The target is an SRCR domain-containing protein from Neognathae.

Target sequence: MFEGAAEVRLADGSGRCDGRVEVKHQDQWGTVCRVYWDENDAVVVCKQLGCGSVISAVQSKRFVPGSGPIWMDNVDCRGTESALSDCTHKGWGKHNCIHSEDVGVTCTGEVLATPDLCDQIWGINK

Starting minibinder: SLEEEEEKYFRSLIFFYDYYFRLLKLTTNPTARRFAEAKIAFYAELMRQAKKARRARRAREEAQQ

Here is the predicted structure of the unmutated complex.
Amino acid sequence: MFEGAAEVRLADGSGRCDGRVEVKHQDQWGTVCRVYWDENDAVVVCKQLGCGSVISAVQSKRFVPGSGPIWMDNVDCRGTESALSDCTHKGWGKHNCIHSEDVGVTCTGEVLATPDLCDQIWGINK
Amino acid sequence: SLEEEEEKYFRSLIFFYDYYFRLLKLTTNPTARRFAEAKIAFYAELMRQAKKARRARRAREEAQQ
């Protein structure tokens, strides 16, 4: 039985919608390894956070390495999942990574209930 | 193991992707920028192929049970 989606956040970015991917497991924030990370995985993160689409799935070098546990490795999302924790991976805390391999993402920005504000940020409604 | 060797290969692709991405950010010479962009695209494609190959192998392993 699924207890619910693990909380995610983007840390050490310029705002809520860009940064190092972190996921909460057992009440601890931990990072995600970039090995085999791709756009489908980043899509799930941006969607889960209400941050629109993916701008960059693999630019982890824009963000400082994290610390603490590395919770997920070999993440393999289809891109349709509602939460990152619904995607397959090696198992919580199982990895062959180091924090210099923590993945980051950049999303287009916050997706709001009103289309006008979204258009202001990104000019999408042309 | 096979999985460990696959990960080492993927990490080498990440290394070169990161290298040329940094080069692109540091240079203003147009020819050098075009070369770096081509290399970034090349390694990005190799990474996509590596993940696809891994998925196919895992699917075959599941089919053999």

All structures and binding effects described here are computed predictions, and none has been measured.

The first design changes the binder by Phe10Leu, Ile14Trp and Arg55Tyr, and the result is a large loss of predicted affinity. Originally, Phe10 and Ile14 on helix 1 cover the target's Arg34, Val35 and Tyr36, while Arg55 on helix 2 pairs with its Asp38 and Asp76. The variant cannot be placed reliably, perhaps because both helices lose their fit at once.

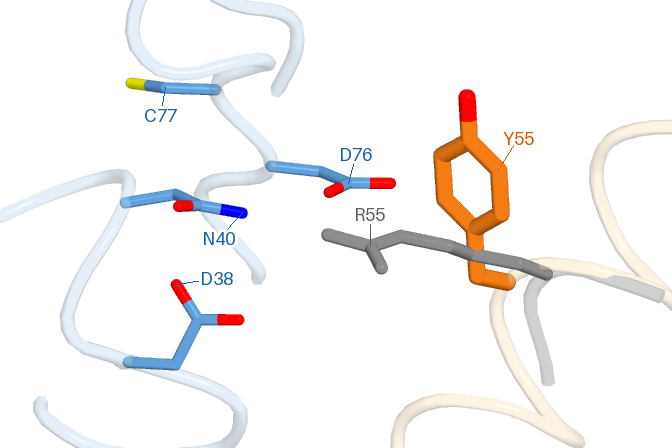
Arg55Tyr is overlaid on the earlier pose, with the old side chain gray, the new one orange and target residues, including Asp38 and Asp76, blue. Throughout, dashed lines are the polar contacts of just the one model drawn; some don't hold up in repeat predictions, and the text doesn't count them.

Against the starting design, Phe10Leu, Tyr17Trp, Arg22Glu and Lys51Asn are predicted to leave a much poorer binder. Leu10 keeps the old packing partners, and Trp17 and Glu22 reach target Arg62. The likelier trouble is on helix 2, where Lys51 forms salt bridges with target Asp38, Asp41 and Asp76. The short, neutral Asn51 holds only the target's Tyr36.

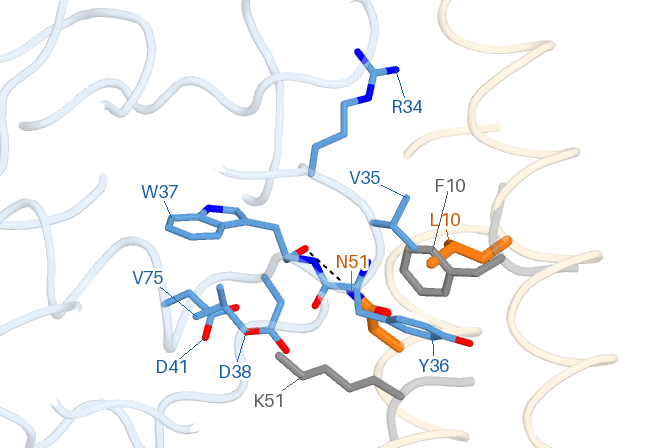
Lys51Asn and Phe10Leu appear with target Val35, Tyr36, Asp38 and Asp41.

With Arg11Leu, Asp18Ser, Lys25Glu and Lys51Gln in place, the modelled binder falls far behind the start. No dependable pose emerges. Along with Lys51, it gives up the helix 1 charges that pair Arg11 with target Glu101 and Asp18 with target Arg34.

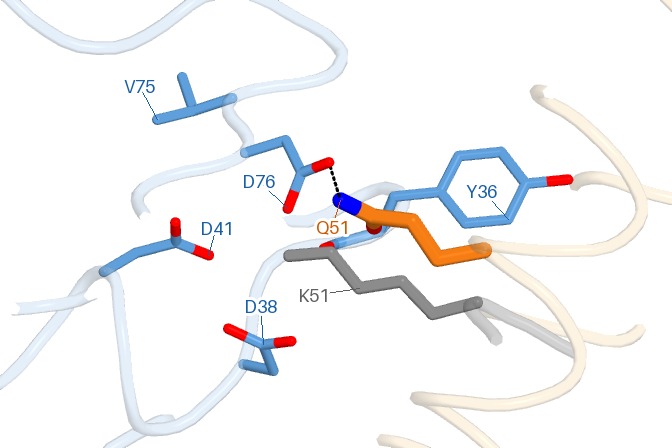
Lys51Gln is shown among target Asp38, Asp41 and Asp76.

The design carrying Glu6Asp, Ile14Met, Asp18Thr and Arg54Glu is computed to be strongly affinity-reducing. The binder shifts, and although Met14 lies against target Arg34 and Val58, Thr18 cannot replace the salt bridge to Arg34. Asp6 only grazes target Tyr36, and Glu54 brings a negative charge toward an already acidic surface, which may add to the cost.

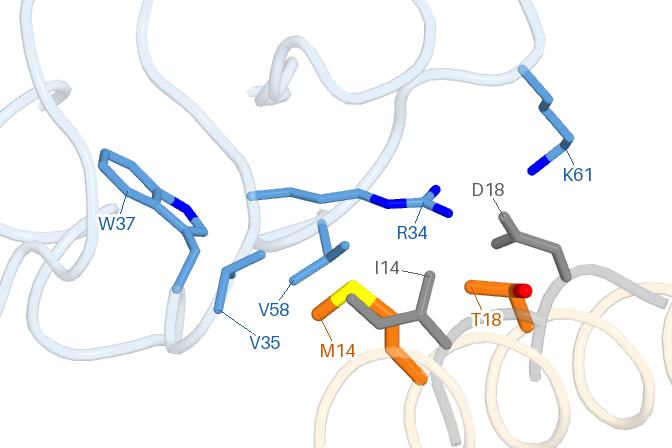
Ile14Met and Asp18Thr appear with target Arg34, Val58 and Lys61.

The Glu3Pro, Glu6Gln, Glu7Leu and Lys51Asp variant is expected to lose much of its affinity. Its placement is uncertain, but an aspartate substituted for Lys51 would plausibly be repelled by the target's aspartates. Leu7 also lacks the charge that ties Glu7 to target Lys90.

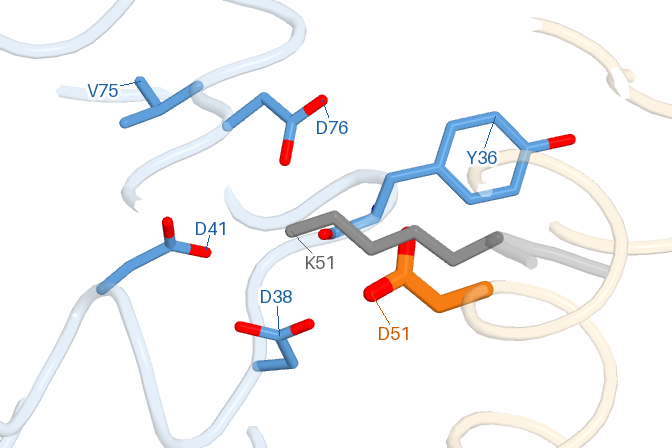
Lys51Asp is drawn with target Asp38, Asp41 and Asp76.

There is reason to expect that Phe10Tyr, Ile14Leu, Thr28Ser and Glu37Leu make binding stronger. Tyr10 keeps an aromatic ring against target Val35 and Tyr36, and Leu14 stays on target Arg34 while letting go of Val35. Ser28 in the binder's loop and Leu37 on helix 2 make no lasting contact with the target. The contacts do not readily explain the gain, but all four changes carry forward as the current lead.

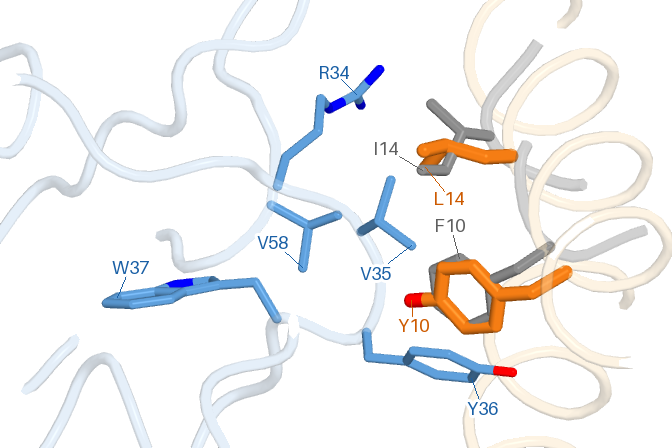
Phe10Tyr and Ile14Leu appear beside target Arg34, Val35 and Tyr36.

Adding Arg11Gln, Leu14Ile and Arg54Gln gives a loss of predicted affinity against the current lead. Arg11 has a salt bridge to target Glu101 and a hydrogen bond to the backbone of target Asn96. Neutral Gln11 instead hydrogen-bonds to the target's Glu101 and Arg34, and in the shifted pose the binder's Asp18 loses Arg34. Ile14 and Gln54 still pack against the target, so the lost charge pairs seem the likelier cause.

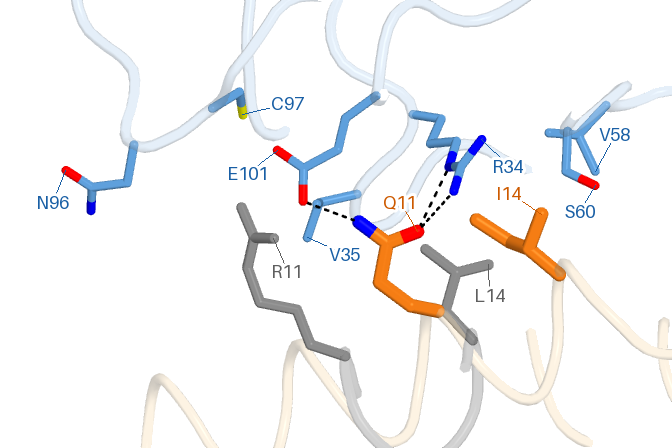
Arg11Gln and Leu14Ile are shown with target Arg34, Asn96 and Glu101.

Relative to the current lead, Lys25Ile, Lys51Tyr and Arg54Val are predicted to make a far poorer binder. There is no trustworthy pose to inspect. Lys25 hardly meets the target and Arg54 simply rests on its Tyr36, so suspicion falls mainly on removing Lys51 from the aspartate cluster.

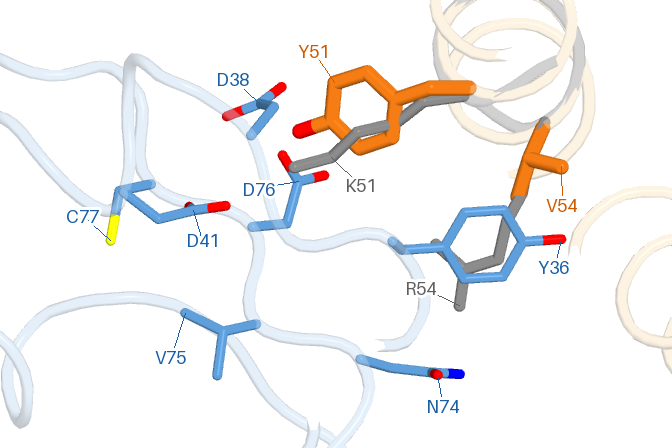
Lys51Tyr and Arg54Val are overlaid on the earlier pose near target Tyr36, Asp38 and Asp76.

With Glu6Arg, Glu7Asp, Asp18Asn and Arg55Glu, the binder is predicted to underperform the current lead badly. It finds no convincing position on the target. Asn18 lacks the charge that engages target Arg34, and Glu55 would turn an attraction to target Asp76 into a likely repulsion.

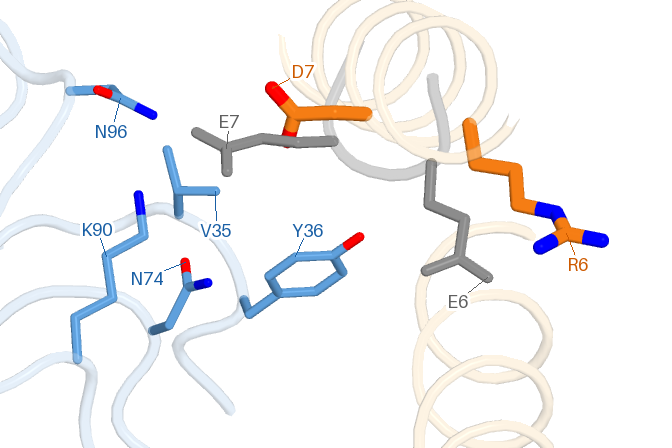
Glu7Asp and Glu6Arg are overlaid on the earlier pose near target Tyr36 and Lys90.

The combination of Glu6Ile, Arg22Glu and Arg54Asn is computed to be affinity-enhancing. Ile6 only brushes target Tyr36, where Glu6 made a backbone hydrogen bond. Asn54 packs against that tyrosine as the arginine did, and Glu22 has no steady partner. The benefit may be indirect, since Tyr10 now hydrogen-bonds to the backbone of target Tyr36 and the binder's Arg58 pairs with target Asp76. This design becomes the current lead.

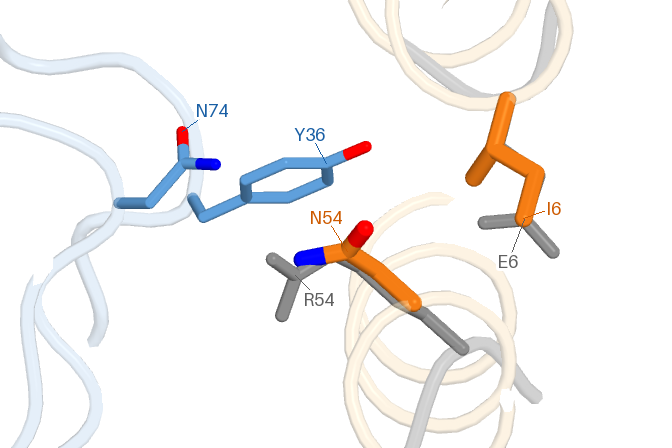
Arg54Asn and Glu6Ile appear with target Tyr36 and Asn74.

Introducing Arg11Gln, Asn54Glu, Arg55Lys and Arg58Trp brings a steep drop in predicted affinity. Lys55 keeps a salt bridge to target Asp76, but Trp58 trades its own for packing on target Asn74. As before, Gln11 hydrogen-bonds to target Arg34 and Glu101, the binder moves, and its Asp18 loses the bridge to Arg34. The repetition suggests that Arg11 helps hold helix 1 in register.

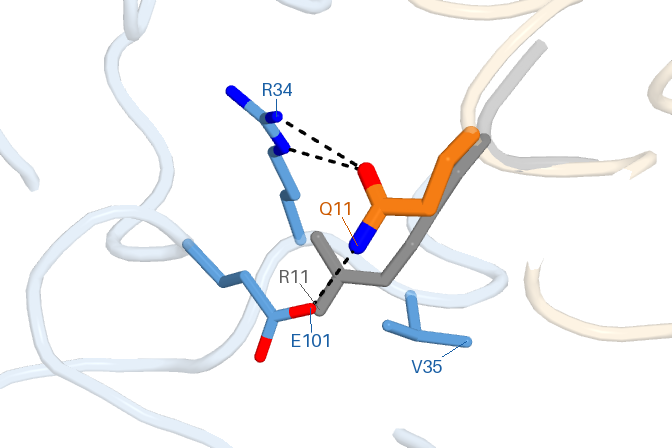
Arg11Gln is shown with target Arg34, Val35 and Glu101, the old binder overlaid on the new pose.

Against the current lead, Tyr10His, Ala32Thr and Ala56Glu are predicted to leave a poorer binder. His10 preserves both the packing on target Val35 and Tyr36 and the hydrogen bond to the latter's backbone. Thr32 and Glu56 on helix 2 have no steady target partners, so the contacts leave this loss unexplained.

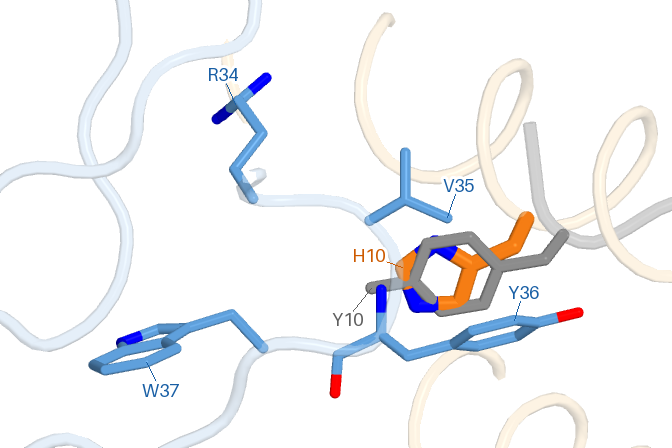
Tyr10His is drawn beside target Val35 and Tyr36.

With Glu3Asp, Tyr10Phe, Tyr17Ile and Lys51Tyr in place, the modelled binder trails the current lead by a wide margin. Its pose is unresolved. Glu3 and Tyr17 are peripheral in the lead, and Phe10, though it lacks the hydroxyl, docks in the starting design. That points again toward the missing Lys51.

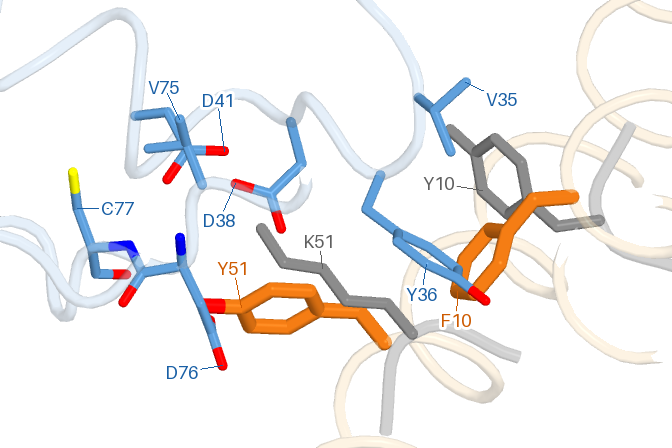
Lys51Tyr and Tyr10Phe are overlaid on the earlier pose near target Tyr36, Asp38 and Asp76.

The design with Glu3Gln, Ile6Phe and Tyr10Trp is predicted to be sharply affinity-reducing. Gln3 gains a hydrogen bond to target Asn74, and both new rings lie against target Tyr36. Yet the binder shifts, and its positions 7 and 10 lose their hydrogen bonds to Tyr36. The extra bulk may keep helix 1 from seating as before.

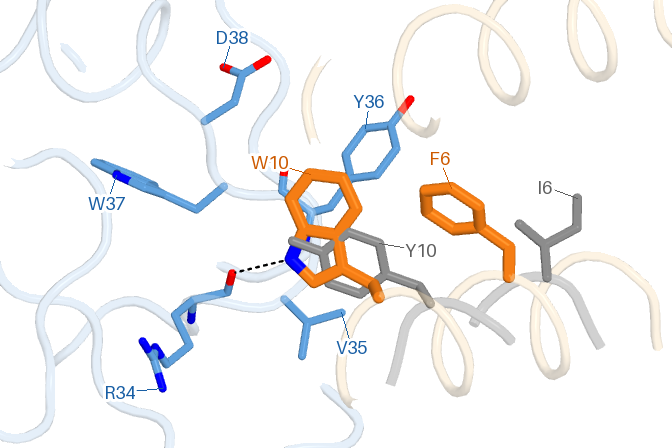
Tyr10Trp and Ile6Phe appear with target Val35, Tyr36 and Trp37.

The Glu7Ala, Phe21Tyr, Lys25Glu and Arg58Ile variant is expected to keep roughly the affinity of the current lead. Ala7 retains a backbone hydrogen bond to target Tyr36 and loses the bridge to target Lys90, but also removes a like charge near target Asp73. Ile58 gives up target Asp76. In the shifted pose, Tyr21 hydrogen-bonds to target Ser56 and Glu25 pairs with target Arg62. These effects may cancel, and the changes are not kept.

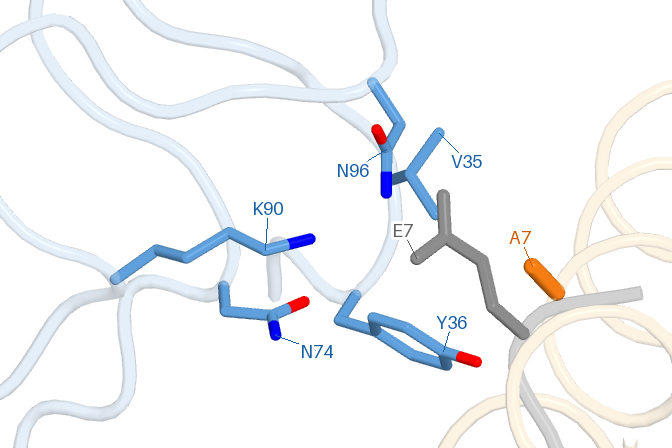
Glu7Ala is shown with target Tyr36, Asn74 and Lys90.

There is reason to expect that Glu7Asp, Lys51Phe and Asn54Trp make binding much weaker. The complex cannot be modelled with confidence. Phenylalanine offers the target's aspartates nothing in place of lysine's charge, and tryptophan may crowd target Tyr36 where Asn54 fits.

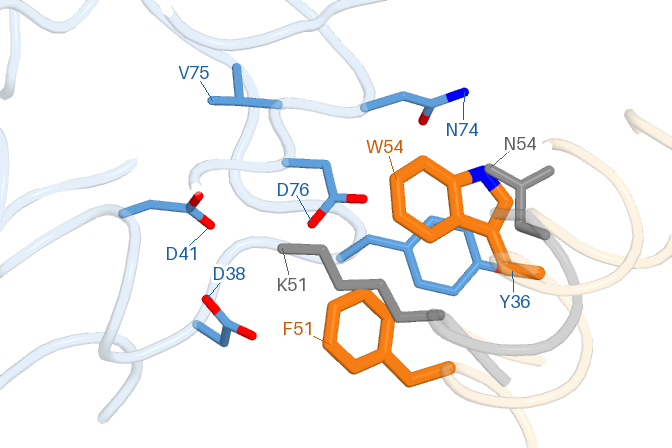
Lys51Phe and Asn54Trp appear with target Tyr36, Asp38, Asp41 and Asp76.

Making Ile6Val, Glu7Gly, Arg11Phe and Phe21Trp yields a large predicted loss of affinity. Phe11 touches target Glu101 but cannot pair with its charge, while Gly7 loses target Lys90 and may loosen the helix. Val6 and Trp21 only skim the surface, and as the binder moves, its Arg58 parts from target Asp76.

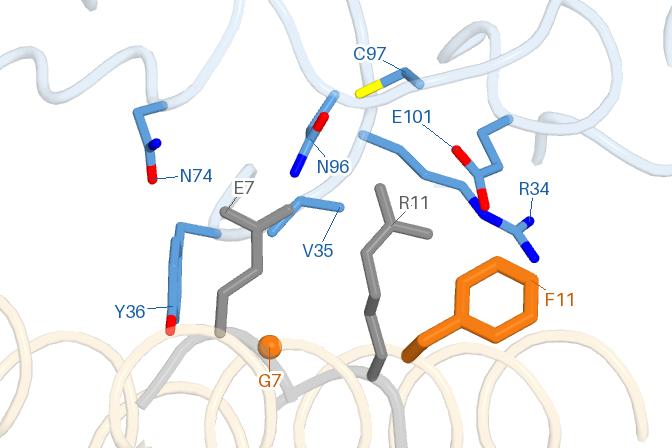
Arg11Phe and Glu7Gly are drawn with target Tyr36, Asn96 and Glu101.

The best design overall combines Phe10Tyr, Ile14Leu, Thr28Ser and Glu37Leu with Glu6Ile, Arg22Glu and Arg54Asn. It is predicted to bind far better than the start, with a confidently modelled interface.

Final sequence: SLEEEIEKYYRSLLFFYDYYFELLKLTSNPTARRFALAKIAFYAELMRQAKKANRARRAREEAQQ

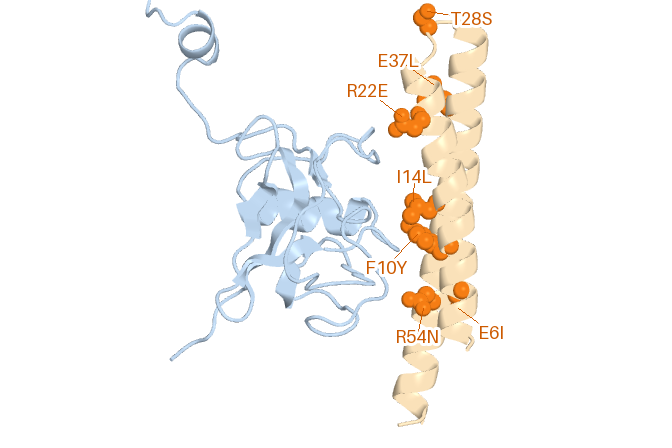
The final complex has the target in pale blue, the binder in pale orange and the side chains that differ from the start as orange spheres.

The predictions favor a binder that surrounds a small packing patch with matched charges. On helix 2, they favor Lys51 against target Asp38, Asp41 and Asp76, supported by Arg55 and the more negotiable Arg58. On helix 1, they favor Arg11 for target Glu101 and Asp18 for target Arg34. Every design replacing Lys51, Arg11 or Asp18 fares worse, although no change is ever tested alone. Glu7 pairs with target Lys90 but appears replaceable when other contacts compensate.

For packing, the preferred set is Tyr10 on target Val35 and Tyr36, an aliphatic Leu14 along target Arg34, and a compact, neutral Asn54 beside Tyr36. The predictions argue against neutral or acidic residues at binder position 51, acids at 54 or 55, and tryptophan at 10, 14 or 54. Added contacts seldom seem to pay if they come with a shifted pose and broken salt bridges.